The target is thiosulfate dehydrogenase from Thermaceae.

Target sequence: MNRPSTLLLVLITTLVFAQPPAPSISTQAQRGMALVLQQCAACHGARLEGRYGPPLSGPHFLGRWGGRGAEELRRYILTRMPLGRAGSLSQEQTLDLLAYLLQANGVLHAETLNLEALPKLVLPRP

Starting antibody Fv: VH: QVQLVQSGAEVKKPGASVKVSCKASGYDFIRYFIHWVRQAPGQGLEWMGFIAPVKSITKYNEKFKGKATMTSDTSASTAYMELSSLRSDDTAVYYCARSSWFTEGFDYWGQGTTVTVSS VL: DIVMTQSPSTLSASVGDRVTITCKASQSISDYLAWYQQKPGKAPKLLISDATSLESGVPSRFSGSGSGTEFTLTISSLQPDDFATYFCQQYYEYPFTFGQGTKLEIK

Predicted starting complex, target first:
Amino acid sequence: MNRPSTLLLVLITTLVFAQPPAPSISTQAQRGMALVLQQCAACHGARLEGRYGPPLSGPHFLGRWGGRGAEELRRYILTRMPLGRAGSLSQEQTLDLLAYLLQANGVLHAETLNLEALPKLVLPRP
Amino acid sequence: QVQLVQSGAEVKKPGASVKVSCKASGYDFIRYFIHWVRQAPGQGLEWMGFIAPVKSITKYNEKFKGKATMTSDTSASTAYMELSSLRSDDTAVYYCARSSWFTEGFDYWGQGTTVTVSS
Amino acid sequence: DIVMTQSPSTLSASVGDRVTITCKASQSISDYLAWYQQKPGKAPKLLISDATSLESGVPSRFSGSGSGTEFTLTISSLQPDDFATYFCQQYYEYPFTFGQGTKLEIK
């Protein structure tokens, strides 16, 4: 009879541990978000809204990148950003950033992004 | 109304320095890049680099690292390029030109500054 | 560095002619290509960006086409004001590079 009390404590611990669906972002996209805050937000805004640089989400961003493949965006980020330090991001960091950006723009839904998936991903038009 | 006005022609001796200015008007200076482009006499165009005035972020063509120094003064809406240790093959017209963060065609150009290096 | 090669280097044509200038990139540059017109003693003027997008105020007789490695600038009916030197420029990756230019002369 005392095992139900232990199961209740485990269930309480499990319920706290198995909390309601947090933002459904992959560990990859979580790393991407951290990189955005650390390396991109000063110019692009912490919410991707734009500051000195253009927005990284929403109608203005999709007006520029809509209809283009995610591979093209990956190459742009890898070779052209961050401004003043172009080429400082690794391929893995760039994929992490891209996963977050694609999720923020509704292209991914918590999927892990790899190089083979990029040719199949086209950014939506606004 | 967008305008880039460069400083006047310069005649210099080898070993001297020159600082060319590019004053912008008619737009929000910190939202655009300023590029510098060289054209030697009878030659084509050569990209030297850019400055993003927002935090004085620069990118140089490797060919001009150590030769050119790009700076800006956002309060004066002015970009500068200094050329050091001038040689006769630095004789050229130097242009400033603007591009946006969204498109990278150079949509407005300064009139050019002729720098002549002769002994 | 991406090499941009224009052809021809010099083109002689008459008013009213259709002319085509080509630009070849040493590797794919997608559509990250601009065309400029330069008259003697003047700064270049942007005609076309992103390979095909005509700049505001540029006459509709100018058009651009191509993507990847091969691009063309076409003037459908040449006017006296069009005799100039034309440059292509890639902005796909640093350093940005220009073609060597095509001088369009009156025949």

Every structure and outcome here is a computed prediction, and no binding has been measured.

What does light-chain Asp31Glu do? Asp31 (numbering runs sequentially along each chain) forms a salt bridge with target Arg68 and lies near the like charge of target Glu72. The variant ranks worse, so the start remains the working design. The model cannot place it reliably, but the longer acid may fit less well between the two charges.

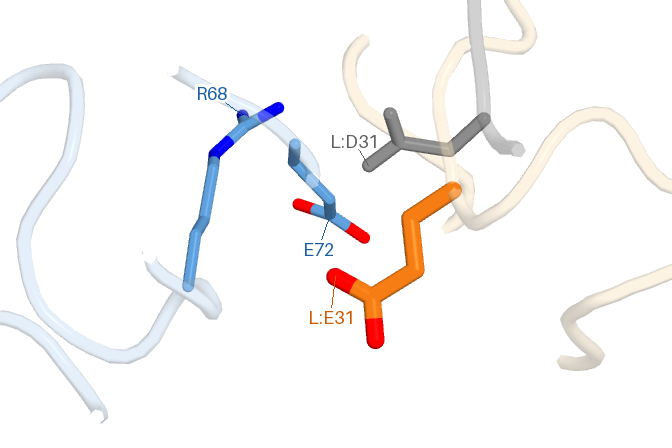
Light-chain Asp31Glu beside target Arg68 and Glu72, with the old side chain gray, the new one orange and the target blue. Only one of the repeated predictions is pictured each time, with dashes for its possible hydrogen bonds; the text follows the consensus of the predictions, so the two can differ.

How does heavy-chain Thr103Leu/light-chain Phe96Trp fare? Thr103, in CDR-H3, only grazes target Arg64, while Phe96, in CDR-L3, rests against target Arg80. Predicted binding is weaker, and neither swap is kept. Both add bulk, but the resulting pose is uncertain, and this pair alone cannot show which is responsible.

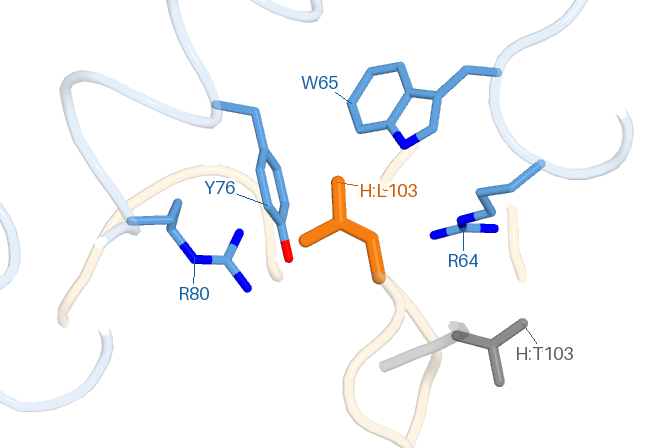
Heavy-chain Thr103Leu, overlaid on the earlier pose, with target Arg64, Trp65, Tyr76 and Arg80.

What about light-chain Phe96Trp alone? Enlarging the ring that meets target Arg80 is expected to hurt, so Phe96 stays. No dependable contacts emerge, though the space may be too tight for tryptophan. This swap could account for the previous result, leaving the effect of heavy-chain Thr103Leu unknown.

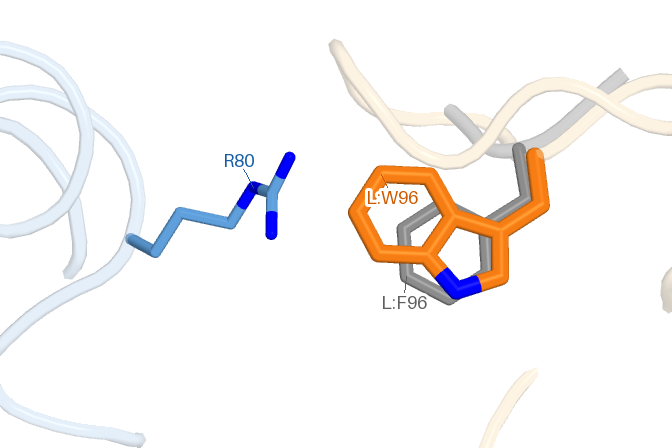
Light-chain Phe96Trp next to target Arg80.

What happens with heavy-chain Ile57Asn? Ile57, in CDR-H2, is one of several nonpolar side chains around target Leu83. The variant ranks worse and is set aside. Its placement is unresolved, but a polar amide is probably a poor partner for leucine.

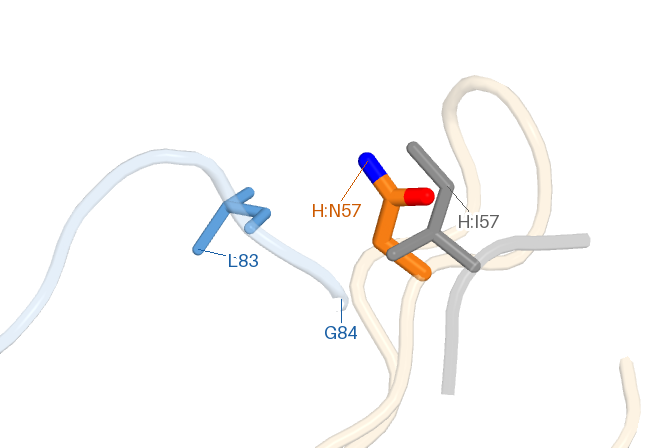
Heavy-chain Ile57Asn with target Leu83 and Gly84.

How does heavy-chain Trp101Tyr compare? Trp101, in CDR-H3, lies across target loop residues Gly53, Pro54 and Leu83. Predicted binding weakens, and tryptophan is retained. The model settles on no clear arrangement; tyrosine's smaller ring may cover too little of this surface.

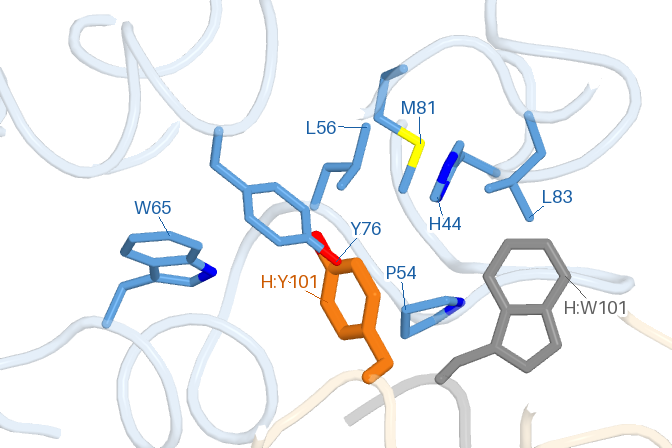
Heavy-chain Trp101Tyr among target His44, Pro54, Leu56, Trp65, Tyr76, Met81 and Leu83.

What is the effect of heavy-chain Phe50Thr? Phe50, in CDR-H2, also presses on target Leu83. The swap is expected to hurt and is dropped. There is no trustworthy pose to inspect, but threonine is plausibly too short and polar to replace the ring.

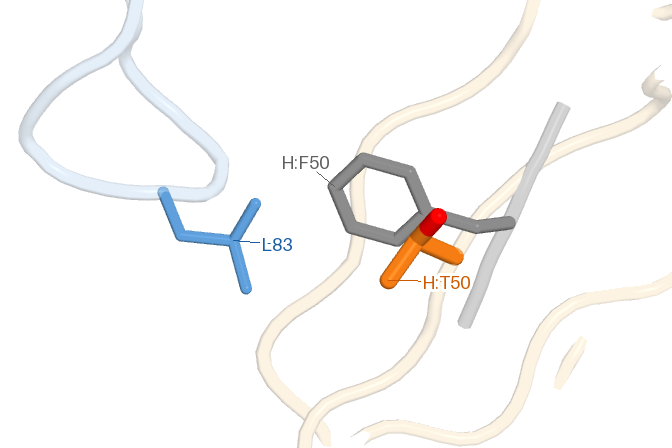
Heavy-chain Phe50Thr beside target Leu83.

What does heavy-chain Ala52Tyr do? Ala52, in CDR-H2, scarcely reaches target Leu83. This variant ranks far better and becomes the working design. The new ring packs against Leu83, and the residue hydrogen-bonds to the backbone of the target's own Tyr52. Filling spare room beside the leucine is the likely benefit.

Other contacts shift too. Heavy-chain Lys55 replaces heavy-chain Ile30 against target Tyr52, a backbone hydrogen bond to target Arg64 passes from heavy-chain Phe102 to Trp101, and heavy-chain Glu104 gains a salt bridge with that arginine.

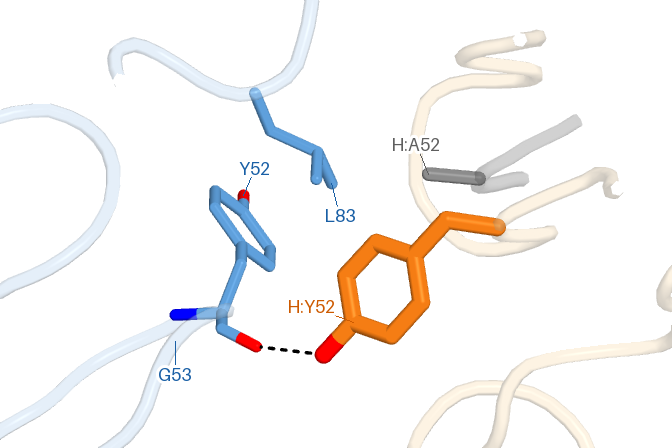
Heavy-chain Ala52Tyr with target Tyr52, Gly53 and Leu83.

How does heavy-chain Trp101Leu fare? Trp101 now touches target Gly53, Pro54, Met81 and Leu83, and its backbone bonds to target Arg64. Predicted binding is far weaker, so Trp101 stays. The variant cannot be placed with confidence. Since tyrosine also falls short, the position seems to need tryptophan's broad, flat surface, beyond simply being aromatic or nonpolar.

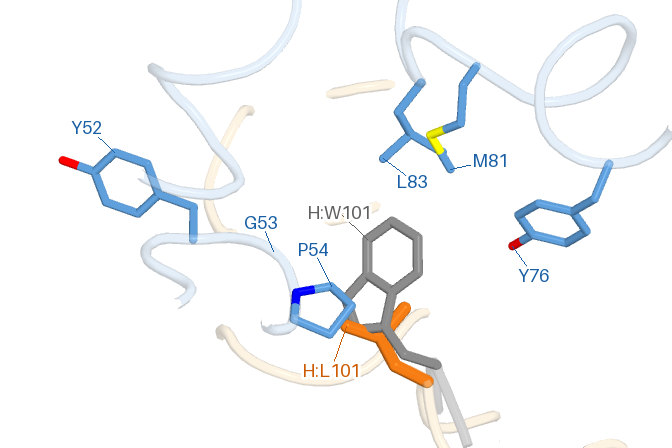
Heavy-chain Trp101Leu, overlaid on the earlier pose, with target Tyr52, Gly53, Pro54, Tyr76, Met81 and Leu83.

What comes of heavy-chain Ile57Met/light-chain Tyr32Trp? Ile57 contacts target Leu83, and Tyr32, in CDR-L1, hydrogen-bonds to target Glu72. The pair ranks better, and both swaps join the working design. Met57 touches target Gly84 as well as Leu83. Trp32 keeps a hydrogen bond to Glu72 while packing against target Trp65, Glu72 and Tyr76, all in helices. Broader packing probably explains the gain, though neither swap can be credited separately.

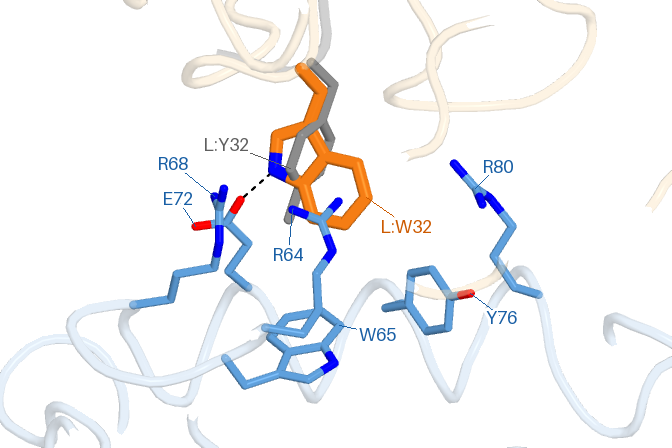
Light-chain Tyr32Trp among target Arg64, Trp65, Arg68, Glu72, Tyr76 and Arg80.

What about light-chain Tyr94Met? Tyr94, in CDR-L3, lies against target Arg80. The variant ranks far worse and is not carried forward. Its geometry is uncertain, but an aromatic face suits arginine's flat, charged end, and flexible methionine may be unable to give that support.

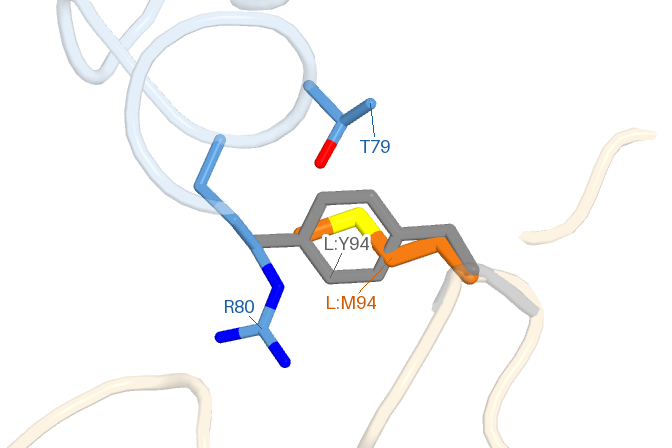
Light-chain Tyr94Met, overlaid on the earlier pose, with target Thr79 and Arg80.

How does heavy-chain Tyr52Phe compare? This tyrosine contacts target Leu83 and hydrogen-bonds to the backbone of target Tyr52. Predicted binding is about the same, so the working design keeps tyrosine. Phenylalanine packs against both target residues, while hydrogen bonds appear from heavy-chain Trp101 to the target Tyr52 backbone and from light-chain Tyr94 to target Arg80. The ring therefore seems to matter more than the hydroxyl, although the new bonds may offset a loss.

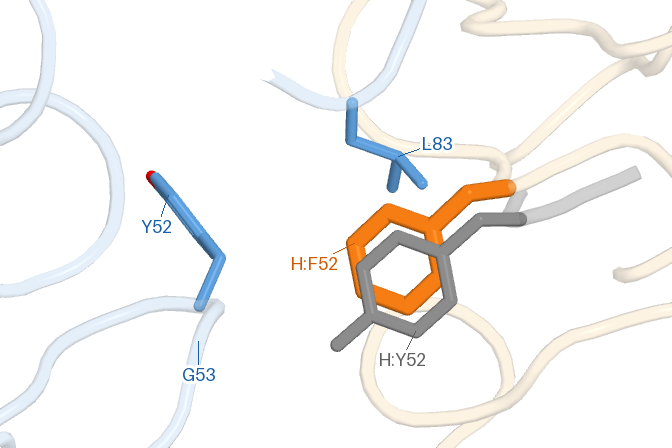
Heavy-chain Tyr52Phe with target Tyr52, Gly53 and Leu83.

What happens with heavy-chain Phe102Asp? Phe102, in CDR-H3, leans on target Pro54 and Arg64. The swap is expected to help and enters the working design. Asp102 gives up that packing for a hydrogen bond to target His60. A small acid may suit a spot bordered by histidine and arginine better than a nonpolar ring does.

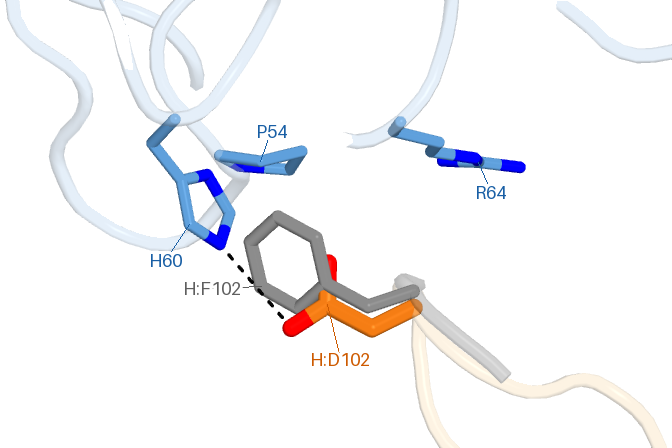
Heavy-chain Phe102Asp near target Pro54, His60 and Arg64.

What is the effect of heavy-chain Glu104Ile/light-chain Trp32Asp? Glu104, in CDR-H3, forms salt bridges with target Arg64 and Arg80, while Trp32 covers target Trp65, Glu72 and Tyr76 and hydrogen-bonds to Glu72. The variant ranks worse, and both swaps are dropped. Ile104 only brushes Arg64, and Asp32 pairs with target Arg68.

Elsewhere, heavy-chain Trp101 trades its bond to Arg64 for one to the target Tyr52 backbone, light-chain Tyr92 loses its hydrogen bond to target Arg75, and light-chain Asp31 is no longer near Glu72. The new salt bridge apparently cannot repay the losses, but the cost cannot be assigned to either swap.

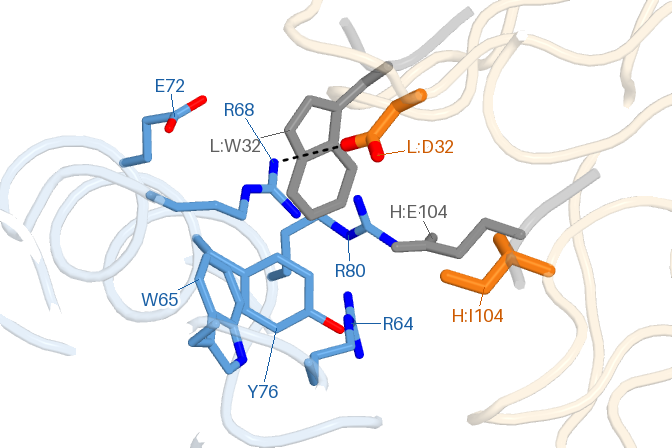
Heavy-chain Glu104Ile/light-chain Trp32Asp with target Arg64, Trp65, Arg68, Glu72, Tyr76 and Arg80.

What does light-chain Tyr91Glu do? Tyr91, in CDR-L3, hydrogen-bonds to target Arg80 through its backbone. The ranking is essentially unchanged, and Tyr91 stays. Glu91 makes the same backbone bond, which probably explains the tolerance. Meanwhile, heavy-chain Asp102 gains a backbone bond to target Arg64, and heavy-chain Glu104 loses its salt bridge with Arg80.

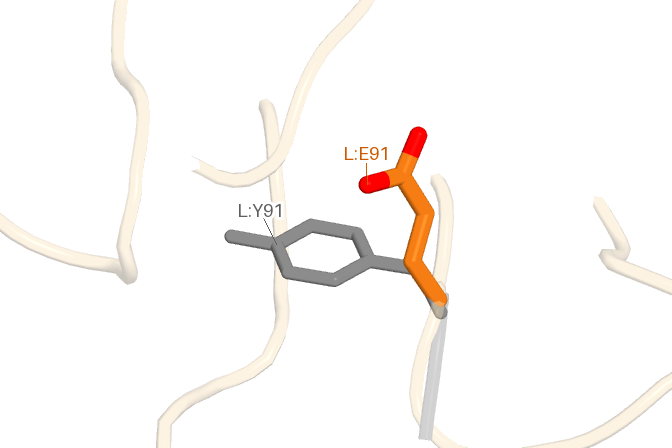
Light-chain Tyr91Glu, with no target residue close enough to draw.

How does light-chain Ser30Arg fare? Ser30, in CDR-L1, hydrogen-bonds to target Glu72. Predicted binding holds about level, so serine remains. Despite their opposite charges, Arg30 rests against Glu72 without forming a salt bridge, seemingly exchanging one modest contact for another.

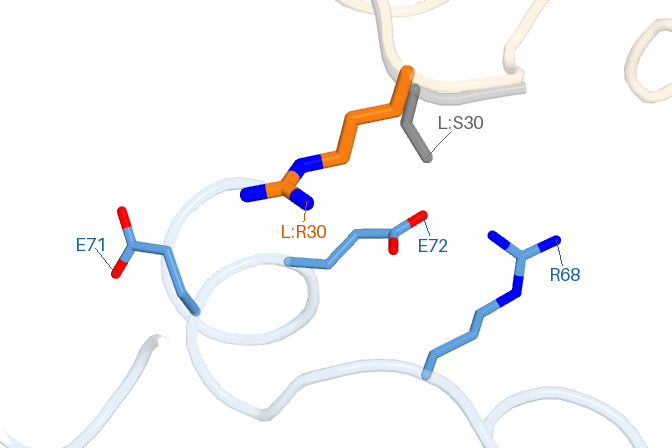
Light-chain Ser30Arg near target Arg68, Glu71 and Glu72.

What comes of heavy-chain Thr58Asn? Thr58, in CDR-H2, makes only glancing contact with target Gly84. The variant ranks about the same and is not adopted. Asn58 is just as marginal, suggesting that neither side chain contributes much.

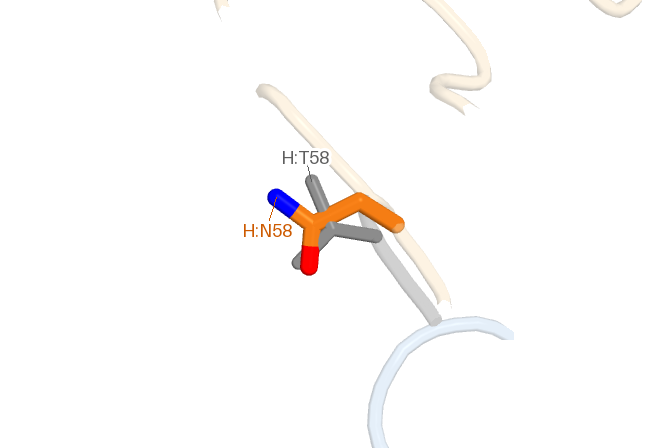
Heavy-chain Thr58Asn, with no target residue near enough to show.

The best design overall carries heavy-chain Ala52Tyr/Ile57Met/Phe102Asp and light-chain Tyr32Trp. It ranks far better than the start, and its interface is predicted with confidence.

Its sequence: VH: QVQLVQSGAEVKKPGASVKVSCKASGYDFIRYFIHWVRQAPGQGLEWMGFIYPVKSMTKYNEKFKGKATMTSDTSASTAYMELSSLRSDDTAVYYCARSSWDTEGFDYWGQGTTVTVSS VL: DIVMTQSPSTLSASVGDRVTITCKASQSISDWLAWYQQKPGKAPKLLISDATSLESGVPSRFSGSGSGTEFTLTISSLQPDDFATYFCQQYYEYPFTFGQGTKLEIK

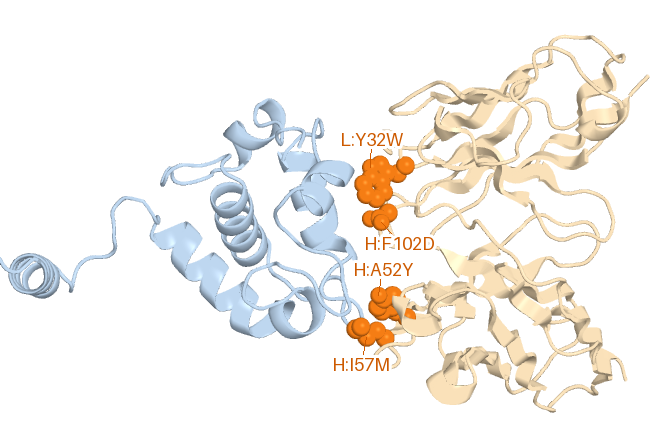
The whole final complex, with the target pale blue, the binder pale orange and the side chains that differ from the start as orange spheres.

Against this target, the predictions favor a nonpolar enclosure for target Leu83, built from heavy-chain Phe33, Phe50, an aromatic ring at 52, a hydrophobic side chain such as methionine at 57, and Trp101. Beside it, they favor acids at heavy-chain 102 and 104, facing target His60, Arg64 and Arg80.

On the light chain, the preferred design sets Tyr94 and Phe96 against target Arg80 and Trp32 across target Trp65, Glu72 and Tyr76. Light-chain Asp31 and Glu93 pair with target Arg68 and Arg75, respectively. Light-chain 30 and 91 and heavy-chain 58 each tolerate the one swap tried.

The predictions argue against shrinking heavy-chain Trp101, putting small polar residues at heavy-chain 50 or 57, removing the ring at light-chain 94, enlarging light-chain Asp31 or Phe96, and giving up heavy-chain Glu104 and light-chain Trp32 together.